# Mutating an antibody against a DUF2914 domain

The surface this antibody Fv covered was a patch of β-strands and nearby loops, mixing aromatic and charged side chains. It belongs to a DUF2914 domain-containing protein from candidate phyla bacteria.

Target sequence: MPAEKINEKIKAGVVFGAAGPVPRWFTWRKKKILVTSVNYKWKSTDGKAVLLHFAVSADSGNYEISFNRDSMEWKLLKSEIL

Starting antibody: VH: EVQLVESGGGLVQPGGSLRLSCAASGFTFSLGYMHWVRQAPGKGLEWVARIYIDGGSTRYADSVKGRFTISADTSKNTAYLQMNSLRAEDTAVYYCSRGISIFQGPLAVWGQGTLVTVSS VL: DIQMTQSPSSLSASVGDRVTITCRASQDVYNNLAWYQQKPGKAPKLLIYSASTLQSGVPSRFSGSRSGTDFTLTISSLQPEDFATYYCQQYYDELLTFGQGTKVEIK

Modelled complex:
């Protein structure tokens, strides 16, 4: 169904593995969203900052969240609610 | 069905300009990423540019940065590639492409391509 | 930029042969690696994504594998319709890059 641009700061629960951070859950608008799978990740650059993007699935739909490696900030960028 | 159709190719002199169009149908155009990929005659594939449609974020290959501008018009379900200061090495078939989801991913959908020839 | 080095640049094979094409990334791209098939005058066609997942409608004789930054496309038994040029492509970095291509020709 419809995708939505969001671009909001979030809190994320993260496990750090050999390949870097693996998001396990995040909170958004007072809701805890459990990540059921990390489908893939990719890298972008904003100025000199490196961003890691994660395409994740949850019961409620699909989400793109990002991690800024300089500020250590997580954001929810967009959703595709099911 | 998901479709992309390019148009706007043609013959242009060095230093000239062209605008390519990529008309989309069969999927949600308002979010996601659109790409341009080109292929010079007898050569391999070269990624040119992409746009995150609703956010307006753009990225370019170094070979075209400053000369090409990618844009989108969601009301027309169309992406564009404005090509300025064209050079002979820009001669290629230009494809537009995207994945099947709103996230960046592999290039699952391709148009038929439009030929741009830059020659004196 | 992440450079993708593909080998061989061309090969000749007979129908029924096992064909192997390799692609090496200059840095880790994880499983963000796709393989495309292109026939003359046609747009590329996605064969494999996520290093080893077959795109819908692609015959099972195609397979992909990964070992670190080395990726392999295998055609287990080459068919007449498989003579084409094959490209790998990373989509981990937002600046997408393709390998140089491998032309598979009839022997």
């Amino acid at each position: 169904m419809p995708a939505e641009k969001i671009n909001e700061k979030i809190k994320a629960g993260v496990v750090f593995g050999a390949a870097g951070p693996v998001p396990r859950w995040f909170t958004w608008r007072k809701k805890k969203i459990l990540v059921t799978s990390v489908n893939y990740k990719w890298k972008s650059t904003d100025g000199k900052a490196v961003l890691l993007h994660f395409a994740v699935s949850a019961d409620s739909g699909n989400y793109e969240i990002s991690f800024n490696r300089d500020s250590m900030e997580w954001k929810l960028l967009k959703s595709e609610i099911l | 069905e998901v479709q992309l159709v390019e148009s706007g190719g043609g013959l242009v002199q060095p230093g000239g300009s062209l605008r390519l169009s990529c008309a989309a149908s069969g999927f949600t155009f308002s979010l996601g990423y659109m790409h341009w990929v080109r292929q010079a005659p007898g050569k391999g594939l070269e990624w040119v540019a992409r746009i995150y449609i609703d956010g307006g974020s753009t990225r370019y290959a170094d070979s075209v940065k400053g000369r090409f501008t990618i844009s989108a018009d969601t009301s027309k379900n169309t992406a564009y590639l404005q090509m300025n200061s064209l050079r002979a090495e820009d001669t290629a078939v230009y494809y537009c492409s995207r994945g099947i989801s709103i996230f960046q991913g592999p290039l699952a959908v391709w148009g038929q391509g439009t030929l741009v020839t830059v020659s004196s | 930029d992440i450079q993708m080095t593909q080998s061989p640049s061309s090969l000749s094979a007979s129908v029924g042969d096992r064909v192997t094409i390799t692609c090496r990334a200059s840095q880790d791209v994880y499983n963000n690696l796709a393989w495309y098939q292109q026939k003359p005058g046609k747009a590329p066609k996605l064969l494999i994504y996520s290093a080893s997942t077959l795109q819908s409608g692609v015959p099972s004789r195609f397979s992909g594998s990964r070992s670190g930054t080395d990726f392999t496309l295998t055609i287990s038994s080459l068919q007449p319709e498989d003579f084409a040029t094959y490209y790998c492509q990373q989509y981990y970095d937002e600046l997408l890059t393709f390998g140089q291509g491998t032309k598979v020709e009839i022997k």

All structures and outcomes here were computed, with each change judged by a model's assessment of the predicted interface. Numbering runs sequentially along each chain.

At the start, the light chain followed the target strand around K41–K43, while heavy CDR-H3 reached across target W42, A55, E64 and K78. Each round mutated the best design so far and was compared with it.

## Round 1: light 91 and 94

Light Y91->G and E94->D, both in CDR-L3, were predicted to be beneficial and were kept. Y91 had only grazed target W42, as did the glycine, so the ring had offered little direct contact. The shorter D94 rested against W42, giving up the glutamate's hydrogen bonds to the target backbone at K43 and T45. These contacts did not readily explain the gain.

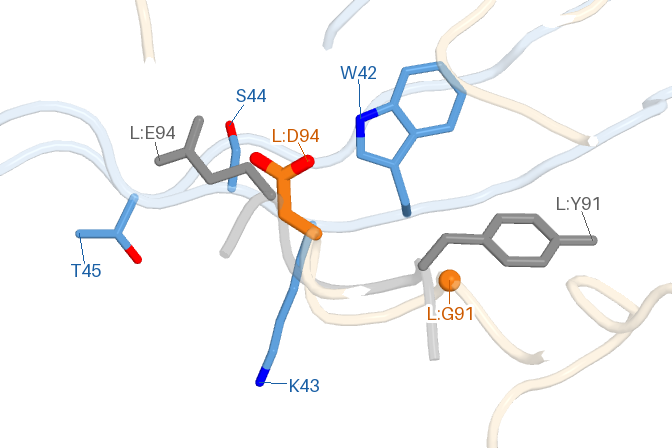
Light E94->D and Y91->G near target W42–T45, with old side chains gray, new ones orange and the target blue. In every panel, a dashed line is a polar contact in that particular model; a bond that most other predictions lack is treated as absent in the text.

## Round 2: heavy 103, light 31 and 49

Heavy F103->G with light N31->D and Y49->N ranked far worse. The model could not place this variant reliably. Previously, F103 in CDR-H3 had covered target A55 and N62–E64, N31 in CDR-L1 had hydrogen-bonded to the backbone of target V38 and N39, and framework Y49 had leaned on target Y40. Losing both rings probably removed too much packing.

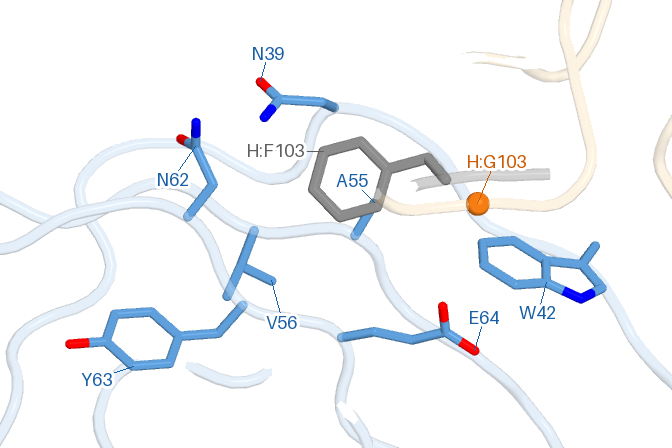
Heavy F103->G near target A55 and N62–E64.

## Round 3: light 31 and 92

Light N31->Q and Y92->W came out ahead in the prediction and were carried forward. W92 preserved the tyrosine's packing along target K41–K43 and its backbone hydrogen bond with K43, and also reached target L52. Q31 lost the asparagine's hydrogen bonds and found no lasting partner. The larger ring was the likelier benefit, though it was not tested alone.

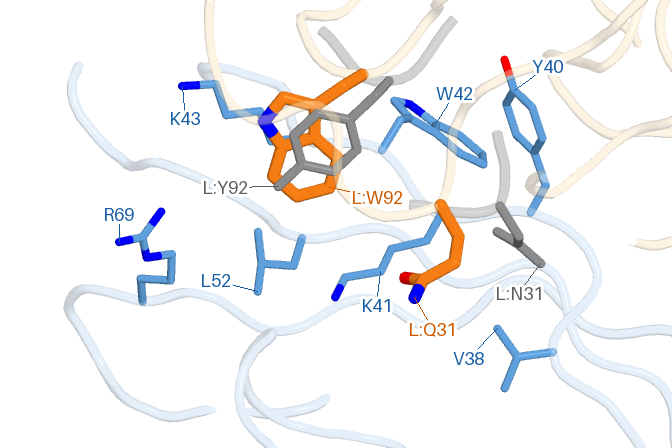
Light Y92->W and N31->Q with target V38, Y40–K43 and L52.

## Round 4: heavy 103, light 30

Heavy F103->L with light Y30->F was expected to give a much weaker binder. Leucine held on to target A55 but lost N62–E64, and neighboring heavy I102 lost its backbone hydrogen bond to target K78. In CDR-L1, F30 met target A19 just as tyrosine had, so the smaller side chain at 103 looked like the problem in this pose.

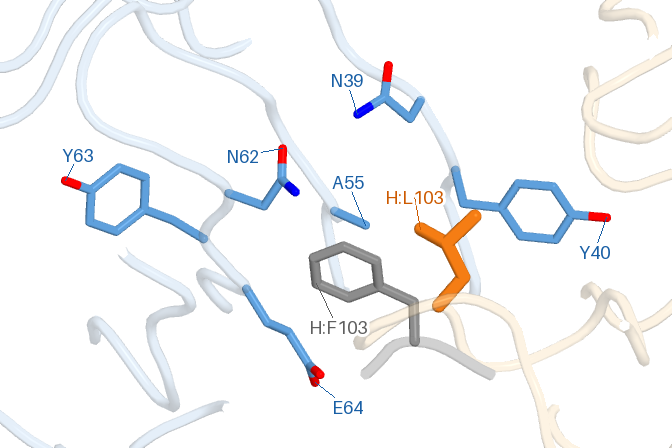
Heavy F103->L near target A55 and N62–E64.

## Round 5: light 91 and 92

Restoring the original residues with light G91->Y and W92->Y was predicted to be strongly deleterious. Y92 still followed target K41–K43 but no longer reached L52, while Y91 merely brushed target W42. The pair added bulk where it made little contact and removed it where it had been packing.

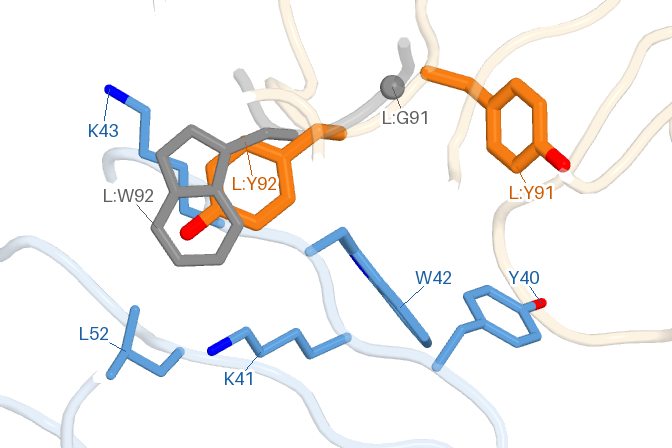
Light W92->Y and G91->Y with target Y40–K43 and L52.

## Round 6: heavy 57, light 91

Heavy S57->T with light G91->Y fell far behind in the prediction. Neither serine nor threonine at this CDR-H2 position engaged the target steadily. Y91 again only skimmed target W42, and heavy D54 lost a salt bridge with target K5. Together with round 5, this suggested that tyrosine fitted poorly at 91.

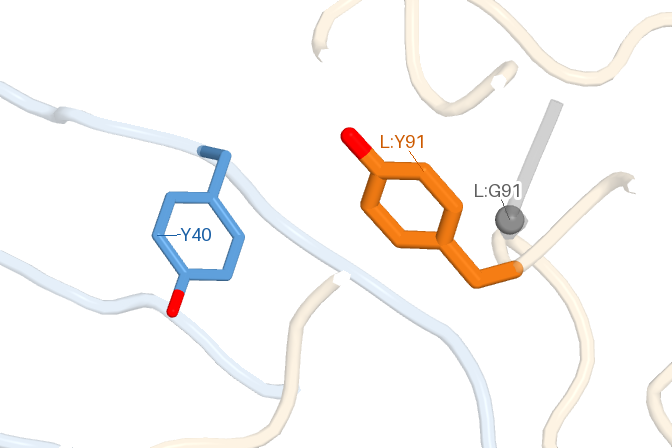
Light G91->Y beside target Y40.

## Round 7: heavy 33, light 93

With heavy Y33->F and light D93->S, the design was predicted to bind much more weakly. Y33 in CDR-H1 had lightly touched target W42, E64 and K78. F33 settled against target Y40 and W42 as the pose shifted, and heavy L31 left target A3 and E4. S93 gave up a negative charge near target K43. Either missing polar group could have mattered.

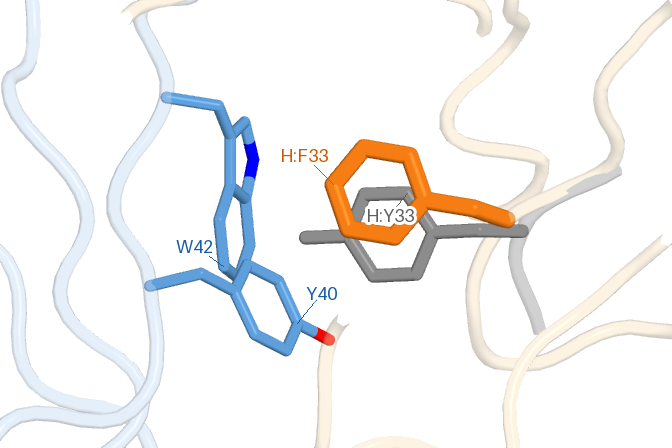
Heavy Y33->F near target Y40 and W42, with the old binder laid onto the new pose.

## Round 8: heavy 103, light 92

Heavy F103->I and light W92->D ranked far worse, leaving no dependable model of the complex. Both mutations removed well-packed rings, one over target A55 and one along target K41–K43. Aspartate might seem suited to those lysines, but it could offer little of tryptophan's broad nonpolar surface.

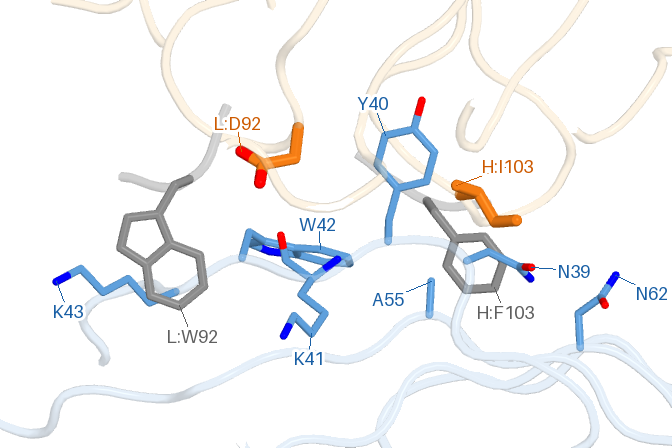
Heavy F103->I and light W92->D with target N39–K43, A55 and N62.

## Round 9: heavy 31 and 54

The prediction put heavy L31->I and D54->S behind. In CDR-H1, I31 retained contact with target A3–K5 and packed against K78, but lost the backbone hydrogen bond to it. In CDR-H2, the uncharged S54 could not keep aspartate's salt bridge with target K5. New hydrogen bonds from heavy Y33 and S101 apparently did not compensate.

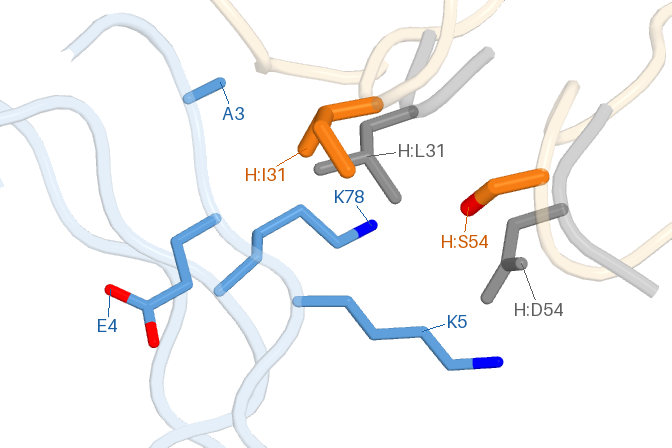
Heavy L31->I and D54->S with target A3–K5 and K78.

## Round 10: heavy 104, light 92

Heavy Q104->S with light W92->Q was predicted to be highly deleterious, and the binder's placement became uncertain. Q104 in CDR-H3 and W92 had both rested on target W42. Shrinking one and making the other polar plausibly left that tryptophan poorly covered.

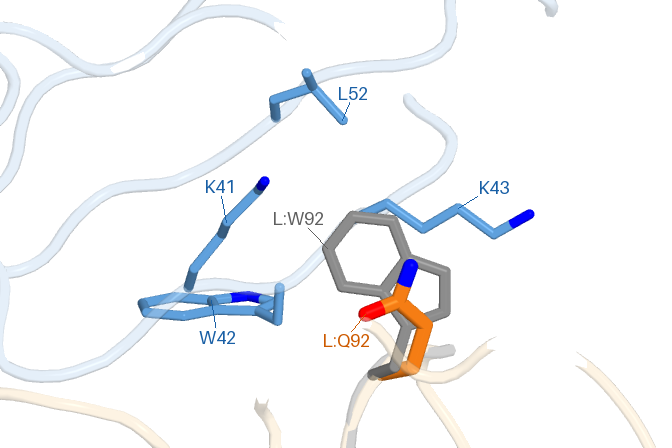
Light W92->Q near target K41–K43 and L52, with the variant laid onto the earlier pose.

## Round 11: heavy 33, light 93

A much weaker binder was expected from heavy Y33->N and light D93->Y. The shorter N33 no longer reached the target consistently, and heavy Y52 lost its hold on target K78. Y93 packed against target K43, though without aspartate's complementary charge. As in round 7, the two positions could not be judged separately.

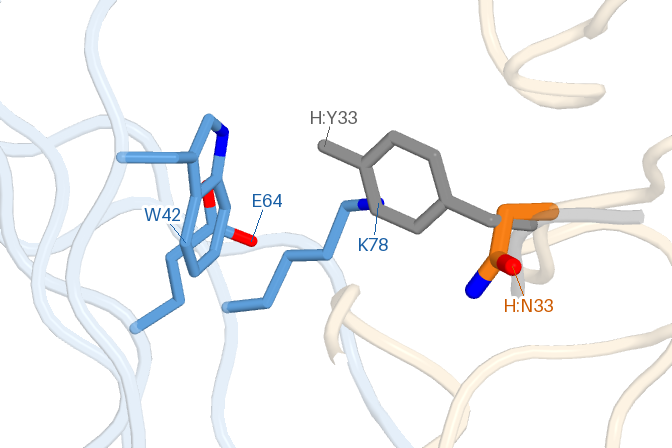
Heavy Y33->N near target W42, E64 and K78.

## Round 12: heavy 33, light 94

Heavy Y33->D and light D94->V ranked far worse. No trustworthy pose emerged, so any explanation was tentative. Aspartate replaced a ring near target W42 and may have brought a like charge close to target E64. Valine put a nonpolar group where D94 had met the polar target S44.

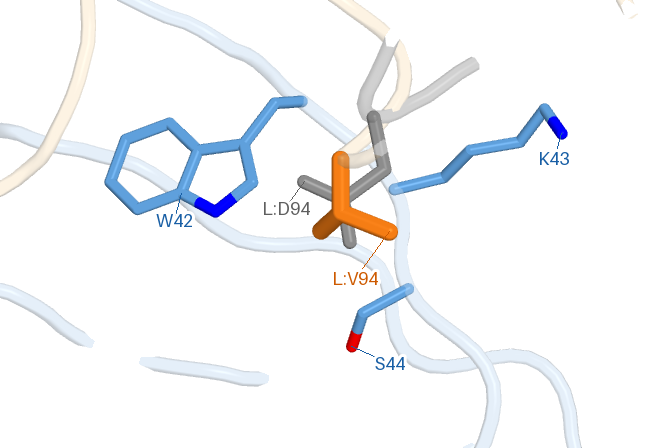
Light D94->V beside target W42–S44.

## Round 13: heavy 102 and 103, light 91

Heavy I102->F and F103->L, together with light G91->N, were predicted to bind more tightly and became the best design so far. The pose shifted, with L103 packing on target Y40 and W42 instead of the phenylalanine's site around A55. F102 kept contact with target A3 and K78, N91 hydrogen-bonded to target Y40, and heavy Y33 now packed against and hydrogen-bonded to W42.

Leucine at 103 had been part of a large predicted loss in round 4, so its value probably depended on the accompanying mutations and new pose.

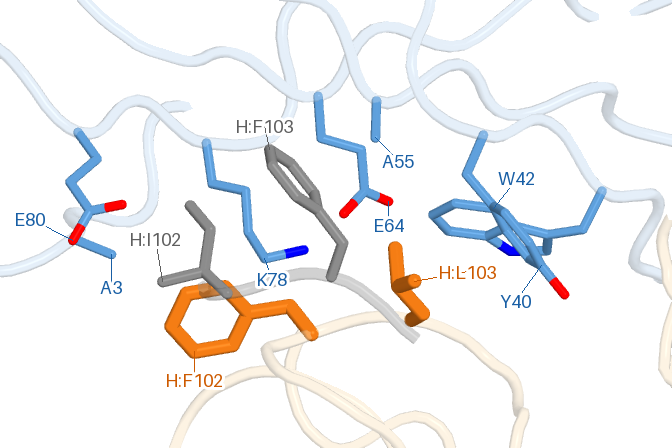
Heavy I102->F and F103->L with target A3, Y40, W42, A55 and K78.

## Round 14: light 30 and 31

Light Y30->F and Q31->N were predicted to be neutral and were not kept. Either ring at 30 lay against target A19 and K41, while neither amide at 31 made steady contact. The tyrosine hydroxyl seemed dispensable.

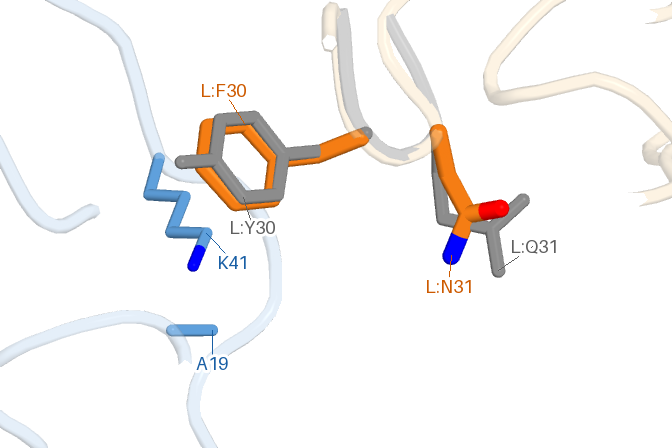
Light Y30->F and Q31->N with target A19 and K41.

## Round 15: heavy 57 and 104

Heavy S57->N with Q104->W came out far behind in the prediction. N57 loosened serine's contact with target D46. W104 still touched target W42 but lost glutamine's hydrogen bond to the K43 backbone, and heavy Y33 lost its own to W42. The bulky ring may have disturbed this polar network.

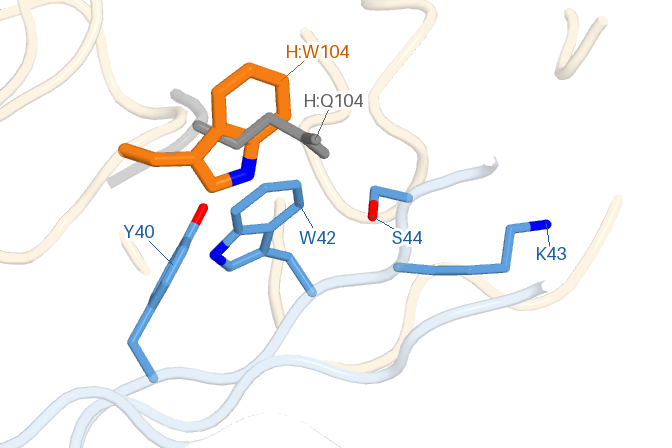
Heavy Q104->W with target Y40 and W42–S44.

## Round 16: heavy 52 and 54

The CDR-H2 pair heavy Y52->F and D54->V ranked far worse. Without its hydroxyl, F52 packed on target L77 and K78 but lost the hydrogen bonds to E64 and K78. V54 touched target K5 but could not replace the salt bridge with K78. Nonpolar contact appeared a poor substitute on this charged patch.

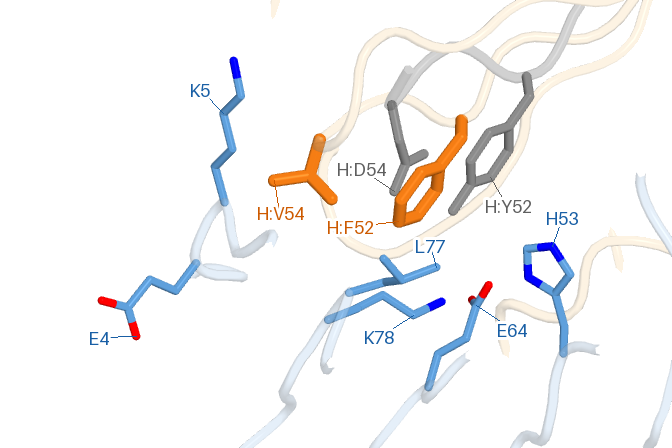
Heavy Y52->F and D54->V with target K5, H53, E64, L77 and K78.

## The resulting design

The round 13 design was the overall best, ranking far better than the start with a confidently predicted interface. It carried heavy I102->F and F103->L, plus light N31->Q, Y91->N, Y92->W and E94->D.

Final antibody: VH: EVQLVESGGGLVQPGGSLRLSCAASGFTFSLGYMHWVRQAPGKGLEWVARIYIDGGSTRYADSVKGRFTISADTSKNTAYLQMNSLRAEDTAVYYCSRGISFLQGPLAVWGQGTLVTVSS VL: DIQMTQSPSSLSASVGDRVTITCRASQDVYQNLAWYQQKPGKAPKLLIYSASTLQSGVPSRFSGSRSGTDFTLTISSLQPEDFATYYCQQNWDDLLTFGQGTKVEIK

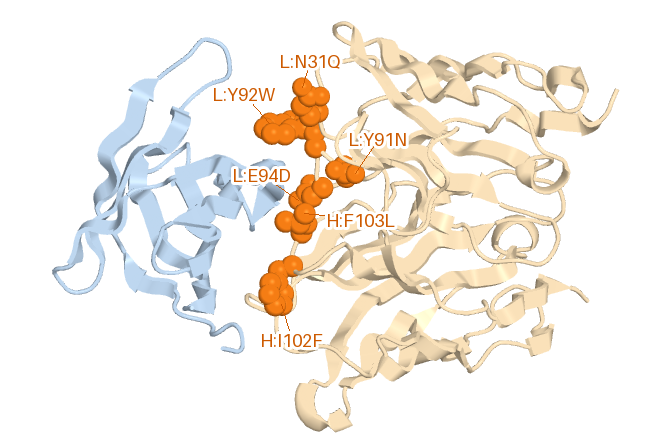
The final complex, with the target pale blue, the binder pale orange and side chains that differ from the start as orange spheres.

## What this target wants

The predictions favored close packing around target Y40 and W42, using a tryptophan at light 92, a tyrosine at heavy 33 and a glutamine at heavy 104. Heavy 102 and 103 suited hydrophobic residues, best as phenylalanine and leucine alongside light N91. Light 30 accepted either aromatic residue tried.

Around that core, they favored polar partners: heavy Y52 for target E64 and K78, heavy D54 for K78, light D93 for K43, and light D94 hydrogen-bonding to the strand's backbone.

Designs fared poorly with tyrosine restored at light 91, smaller residues at light 92, tryptophan at heavy 104, any tested replacement of heavy Y33, or loss of charge at heavy 54 or light 93. Since every round combined mutations, these preferences remain inferences from the predictions.